A binder for this site on a structural head protein faces a mixed chemical problem. Greasy side chains from strands, loops and a helix lie among charged lysines, and covering the surface means taking water away from both. Hydrocarbon gives up water readily, while a charge does so at a cost.

The target sequence is: MNSLAYKTTVVFGKTYRVTGNKAFISILDSRGNICFELNIAEKKACQPCNNFRRYCSGIGIAPGDLIKKILNSVN

The starting binder is a nanobody (VHH): QVQLVESGGGMVQPGGSLRLSCAASGFTLSHYIMSWVRRAPGKGPEWVSWIFPSGSIKSYAESVEGRFTISRDNAKNTLYLQMNSLKPEDTALYYCAKLGFTDRLTVTYYWGQGTQVTVSS

Structure prediction before any mutation:
């Protein structure tokens, strides 16, 4: 069955998809590209993709702060 | 300042149930991903479950899927783990953990002291 359901959220006018599978949590853009991925079991985050980091820089927000905002906005 | 206090552990027979609680203080539970981790005798930490800040998405280790349910009561600043159909293999010290990020995306965990669950006949 689909245990990989995702939730969508809009933060600063951009749509993100948030999903999890086992120990992994992923934030995707609206096209399905990975913005950020975290492995909770190993306490390791994959570096945000370059496009996500550039976007954050362009709007003056630290990537970690945007990630927290996205995760907190998911209902 | 961050404090996590686990409770609800005990001794039960195989097939039994327990509900663990984790009382949080020094932070607002609803802002963070929360996790349960366990440590069996002589073993390293094993991730059990995580839950999103709102409770909307949850995940479980394969060994507990279908038997354990993570939940949160953000109004009470408390995390729960409902454990059903307990097996001897579930015997462990159970910790709740707060997951955080720094500006440099370093993952941080804060742990409580744990609550012991012992499953034996």
């Amino acid at each position: 069955m689909n245990s990989l359901a995702y939730k969508t959220t809009v933060v600063f006018g951009k749509t993100y998809r948030v999903t999890g599978n086992k120990a992994f949590i992923s934030i995707l853009d609206s096209r399905g590209n990975i913005c950020f991925e975290l492995n909770i079991a190993e306490k390791k985050a994959c570096q945000p993709c370059n496009n996500f980091r550039r976007y954050c820089s362009g709007i003056g927000i630290a990537p970690g702060d945007l990630i927290k905002k996205i995760l907190n906005s998911v209902n | 300042q961050v404090q996590l206090v686990e409770s609800g552990g005990g001794m039960v027979q195989p097939g039994g149930s327990l509900r663990l609680s984790c009382a949080a203080s020094g932070f607002t539970l609803s802002h963070y991903i929360m996790s349960w981790v366990r440590r069996a005798p002589g073993k390293g930490p094993e991730w059990v479950s995580w839950i999103f800040p709102s409770g909307s998405i949850k995940s479980y280790a394969e060994s507990v899927e279908g038997r354990f349910t993570i939940s949160r009561d953000n109004a009470k600043n408390t995390l729960y783990l409902q454990m059903n159909s307990l097996k001897p293999e579930d015997t462990a010290l159970y910790y709740c953990a707060k997951l955080g990020f720094t500006d440099r995306l370093t993952v941080t965990y804060y742990w409580g002291q744990g609550t012991q669950v012992t499953v034996s006949s």

Residues are numbered sequentially along each chain, not by an antibody scheme. Every structure and binding outcome here is computed rather than measured. Each candidate makes one mutation in the best design so far and is compared with that design.

Phe101, in the binder's CDR3 loop, rests against the target's Phe36 and Leu38. If you try phenylalanine 101 to leucine, what do you expect for binding?

Result: A predicted improvement, and the mutation is kept. Leu101 still meets Phe36 but trades Leu38 for the target's helical Ile67, while the binder's CDR2 loop gains contacts elsewhere. A branched hydrocarbon may fit between strand and helix more comfortably than a flat ring.

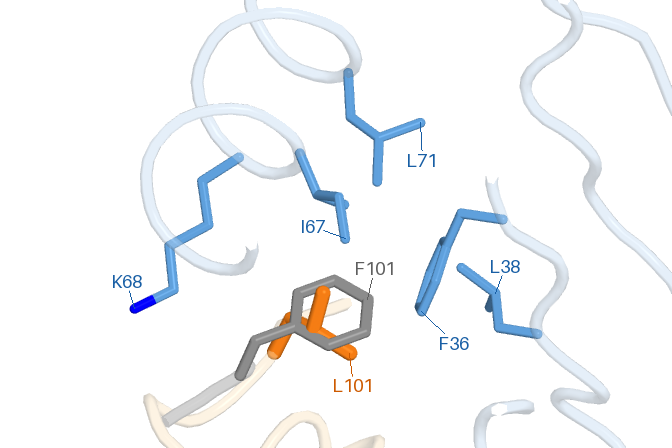
Phenylalanine 101 to leucine, with the old side chain in gray, the new one in orange, and target residues including Phe36, Leu38 and Ile67 in blue. These views use one predicted model apiece and draw its polar contacts as dashes; the discussion ignores those that don't recur across predictions.

Leu101 now sits against the target's Phe36 and Ile67. If we change leucine 101 to asparagine, does binding suffer?

Result: Yes, severely, according to the prediction, so leucine stays. The model cannot place this candidate reliably on the target, leaving no contacts to read. Asparagine is close to leucine in size, which suggests that the trouble is a polar amide in greasy surroundings.

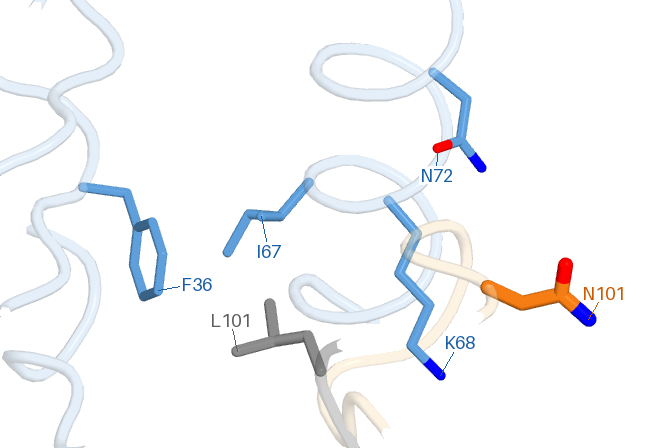
Leucine 101 to asparagine, overlaid on the earlier design's pose beside target Phe36, Ile67, Lys68 and Asn72.

In CDR2, Phe52 touches the target's Lys7, Val18, Thr19 and Val74. What's the verdict on phenylalanine 52 to leucine?

Result: Favorable, with stronger predicted binding, and this becomes the best design so far. Of those partners, Leu52 keeps only Val74. Nearby, however, the binder's Ser54 gains a hydrogen bond to the Val74 backbone, Trp50 reaches target Ala23, and Pro53 shifts from target Asn75 to Asn72. The smaller side chain may let the loop settle better.

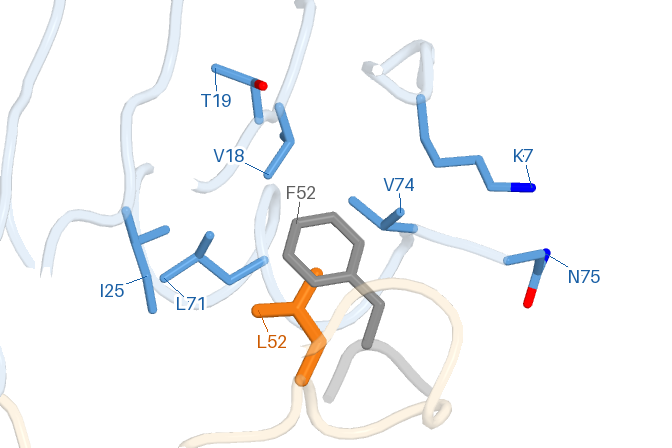
Phenylalanine 52 to leucine, with target Lys7, Val18, Thr19, Ile25 and Val74.

Leu99 in CDR3 leans on the target's Ile40. What do you anticipate from leucine 99 to isoleucine?

Result: An improvement in modelled binding, which is carried forward. Ile99 touches the same Ile40, so the contacts don't explain the gain. Branching closer to the backbone might steady the loop or give a snugger fit.

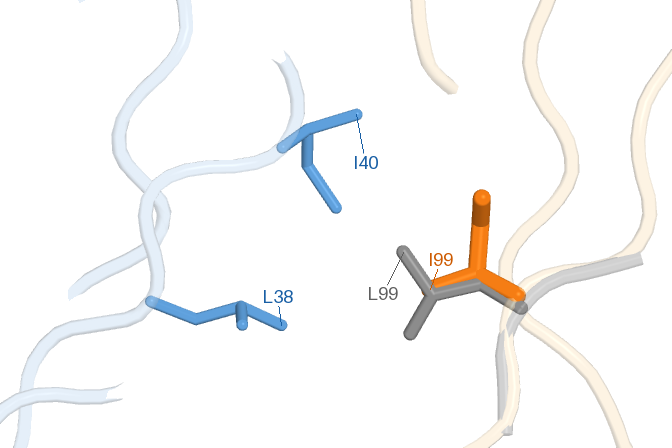
Leucine 99 to isoleucine, beside target Leu38 and Ile40.

Trp50 in CDR2 spreads across the target's Gly20, Ala23, Ile25 and Ile40, and hydrogen bonds to its backbone at Lys22. Would changing tryptophan 50 to threonine hurt binding?

Result: Yes, predicted binding falls sharply, and tryptophan stays. Thr50 only grazes Ile25 and Ile40, the hydrogen bond is gone, and the binder's Leu52 and Leu101 lose target Val74 and Ile67, respectively. Threonine seems too short to replace either the ring's broad face or its NH donor.

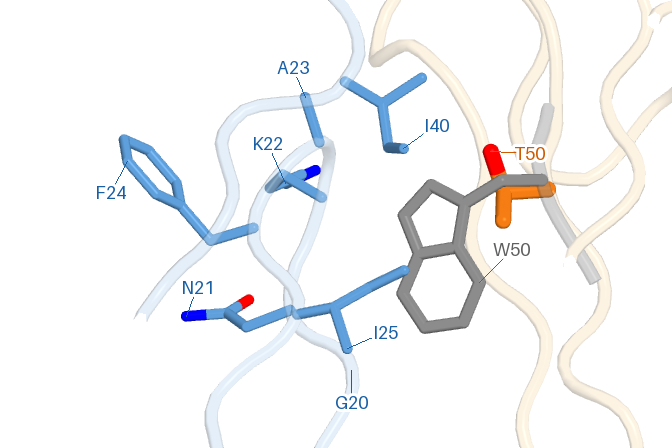
Tryptophan 50 to threonine, with target Gly20, Lys22, Ala23, Ile25 and Ile40.

Tyr109 in CDR3 lies against the target's Lys43 and hydrogen bonds to its backbone at Ile40. What's the call on tyrosine 109 to glutamate?

Result: Favorable, with tighter binding predicted, so glutamate joins the best design so far. Glu109 gives up the hydrogen bond but stays against Lys43 and forms a salt bridge with it. The binder's Leu105 also picks up target Ile67. Pairing with the lysine's positive charge probably outweighs the lost bond.

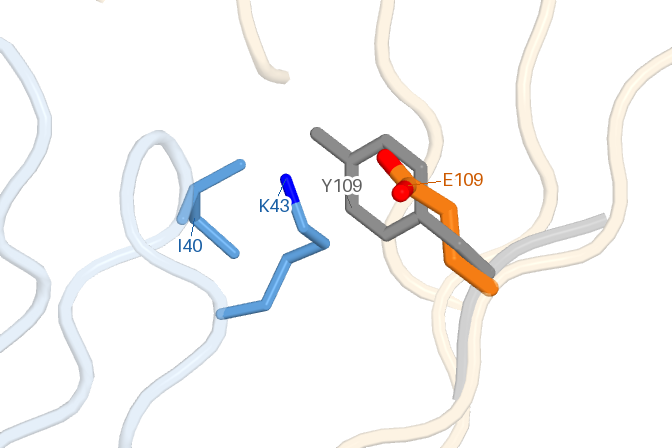
Tyrosine 109 to glutamate, beside target Ile40 and Lys43.

The binder's Leu52 now touches the target's Ile25 and Val74. If you try leucine 52 to phenylalanine in this setting, what happens?

Result: A large predicted decline, so leucine remains. The ring keeps both partners and adds target Val18, but the binder's Leu101 loses target Ile67. As the earlier comparison also suggests, extra bulk here may disturb the fit elsewhere. Touching more of the target need not mean fitting it better.

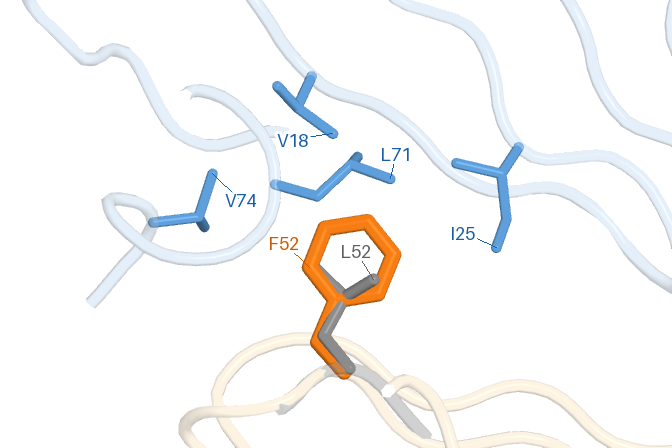
Leucine 52 to phenylalanine, among target Val18, Ile25, Leu71 and Val74.

Ser35 in CDR1 makes only glancing contact with the target's Ile40. Does binding suffer if we change serine 35 to glycine?

Result: Yes, the computed loss is large, and serine stays. Gly35 has no stable contact, and the binder's Trp50, Leu52 and Leu101 lose target Ala23, Ile25 and Ile67, respectively. Serine may support the binding face from within, a job that flexible glycine would do poorly.

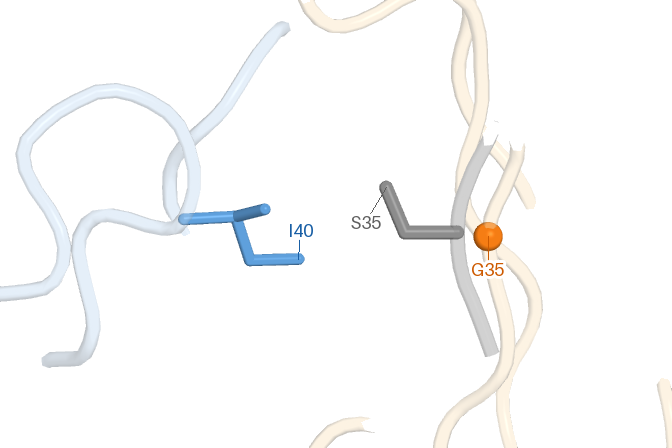
Serine 35 to glycine, near target Ile40.

Ile33, also in CDR1, rests on the target's Ile25. What's the binding verdict on isoleucine 33 to threonine?

Result: Indifferent, with no real change predicted, and the mutation is not kept. Thr33 just brushes target Ile25 and Ile40, while the binder's Pro53 gains target Leu71. Either the original contact contributes little or the new one compensates.

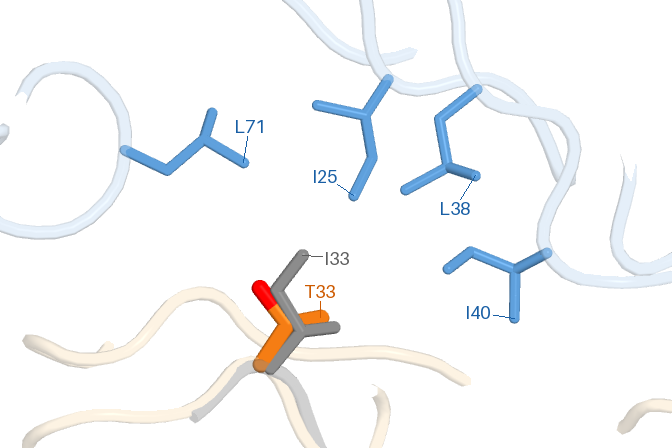
Isoleucine 33 to threonine, with target Ile25, Leu38, Ile40 and Leu71.

Val107 in CDR3 nestles against the target's Leu38, Lys43 and Lys44. What would you expect from valine 107 to glutamine?

Result: A steep decline in predicted binding, so valine stays. Gln107 keeps Leu38 and Lys43 and adds a hydrogen bond to the target's Ile40 backbone. However, the binder's Glu109 loses its salt bridge, and Leu101 loses target Ile67. A longer, polar side chain apparently disrupts more than its new bond repays.

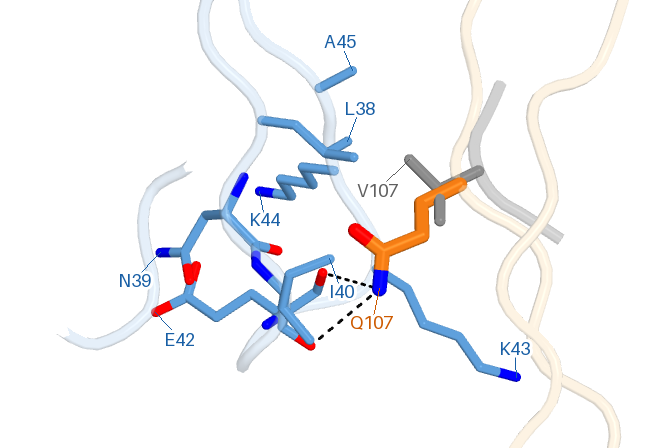
Valine 107 to glutamine, with target Leu38, Ile40, Lys43 and Lys44.

With Glu109 in the binder, Trp50 still covers the target's Gly20, Ala23, Ile25 and Ile40 and bonds to its Lys22 backbone. Does tryptophan 50 to threonine harm binding in this background?

Result: Yes, the predicted loss is again large, and tryptophan is retained. Thr50 has only faint contact with Ile25 and Ile40, and the binder's Leu52, Ile99 and Leu101 all lose hydrophobic contacts. The added salt bridge does not appear to make the ring dispensable.

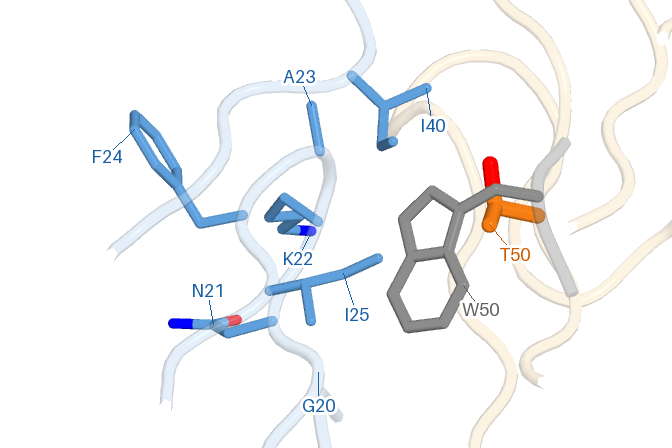
Tryptophan 50 to threonine, beside the target's Gly20 to Ile25 stretch and Ile40.

Tyr32 in CDR1 just skims the target's Asn72. How do you judge tyrosine 32 to glutamine?

Result: Indifferent, with modelled binding about the same, so the best design so far stands. Gln32 makes no lasting target contact, and the other contacts are unchanged. This position probably lies too far out on the rim to matter much.

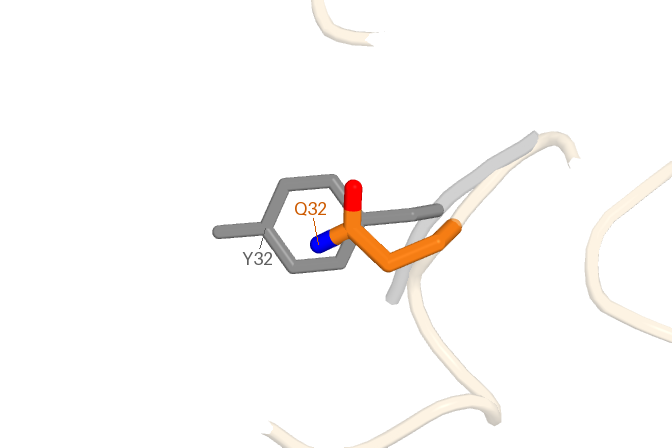
Tyrosine 32 to glutamine, with no target residue close enough to be drawn.

The binder's Val107 still sits against the target's Leu38, Lys43 and Lys44. If you try valine 107 to leucine, what do you anticipate?

Result: Essentially no change in predicted binding, and valine stays. Leu107 touches target Leu38, Ile40 and Lys43, while the binder's Leu105 loses target Phe36 and Ile67. Set beside glutamine, this suggests that the position accepts some extra size if the side chain remains nonpolar.

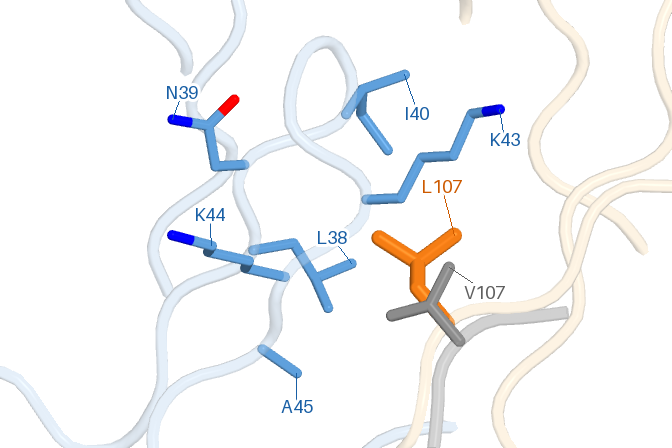
Valine 107 to leucine, with target Leu38, Ile40, Lys43 and Lys44.

Leu105 in CDR3 contacts the target's Phe36, Pro48 and Ile67. Would binding suffer from leucine 105 to glycine?

Result: Yes, it is predicted to weaken, so leucine remains. Gly105 makes only light contact with target Phe36, Ala45, Gly64 and Ile67, although the binder's Leu101 gains target Lys68. Removing the side chain likely uncovers a greasy patch and may loosen the loop.

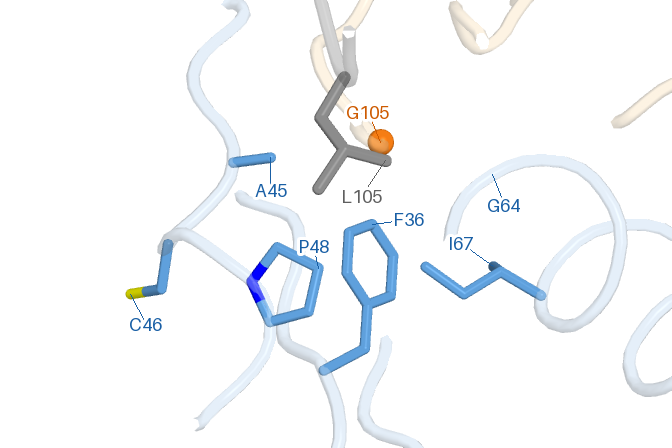
Leucine 105 to glycine, with target Phe36, Ala45, Pro48, Gly64 and Ile67.

The binder's Ser35 remains just within reach of the target's Ile40. What's the verdict on serine 35 to aspartate?

Result: Unfavorable, with weaker computed binding, and serine stays. Asp35 presses against Ile40 and forms a salt bridge with target Lys43, while the binder's Leu52 loses target Val74. Burying a charge beside isoleucine may cost more than the bridge returns. Together with glycine, this points to a need for a small, neutral side chain.

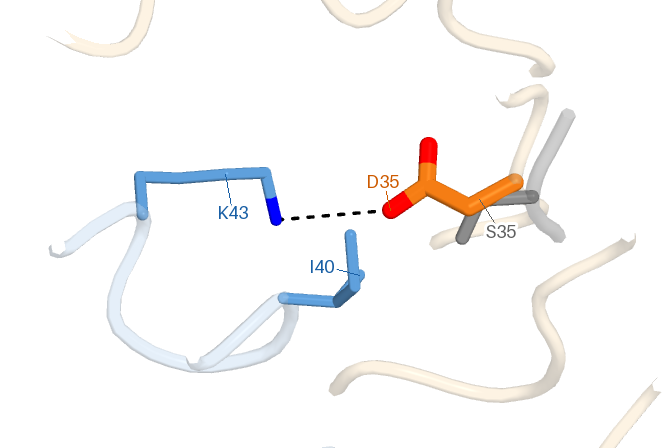
Serine 35 to aspartate, beside target Ile40 and Lys43.

The binder's Glu109 lies along the target's Lys43 and pairs with its charge. What do you expect from glutamate 109 to aspartate?

Result: Essentially no predicted change, so glutamate is retained. Asp109 keeps both the contact and the salt bridge. The negative charge seems to matter more than its exact reach, perhaps because the flexible lysine can adjust.

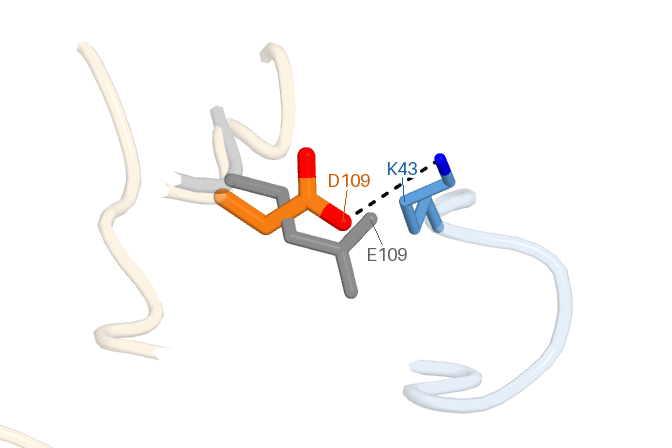
Glutamate 109 to aspartate, beside target Lys43.

The best design overall combines phenylalanine 101 to leucine, phenylalanine 52 to leucine, leucine 99 to isoleucine and tyrosine 109 to glutamate. Its predicted binding is far better than the starting design's, and its interface is modelled with confidence.

Its sequence is: QVQLVESGGGMVQPGGSLRLSCAASGFTLSHYIMSWVRRAPGKGPEWVSWILPSGSIKSYAESVEGRFTISRDNAKNTLYLQMNSLKPEDTALYYCAKIGLTDRLTVTEYWGQGTQVTVSS

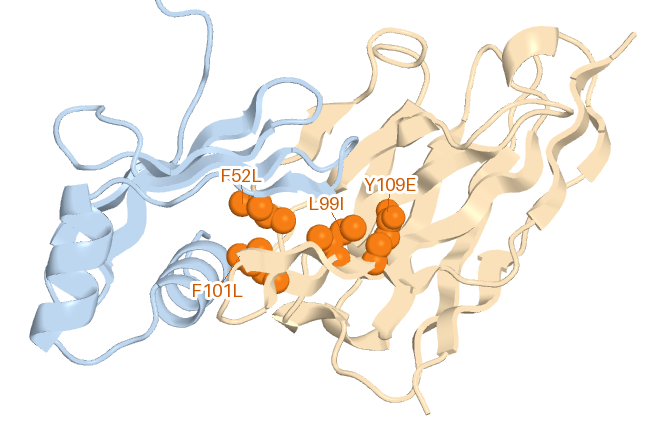
The whole final complex, with the target in pale blue, the binder in pale orange and the side chains that differ from the start as orange spheres.

For this target, the predictions favor a closely fitted hydrophobic face. In CDR2, that means tryptophan at 50, covering the target's Ile25 and Ile40 and bonding to its backbone, with leucine at 52. In CDR3, it means branched hydrocarbons: isoleucine at 99 against target Ile40, leucines at 101 and 105 against target Phe36 and Ile67, and valine or leucine at 107 against target Leu38. They also favor either acidic residue at 109 to pair with target Lys43, and serine at 35. Binder positions 32 and 33 tolerate the polar replacements tried.

The changes to avoid, by these predictions, are phenylalanine at 52 or 101, a polar amide at 101 or 107, much smaller residues at 50 or 105, and glycine or aspartate at 35. A new hydrogen bond or salt bridge appears worthwhile only when the hydrophobic fit around it survives.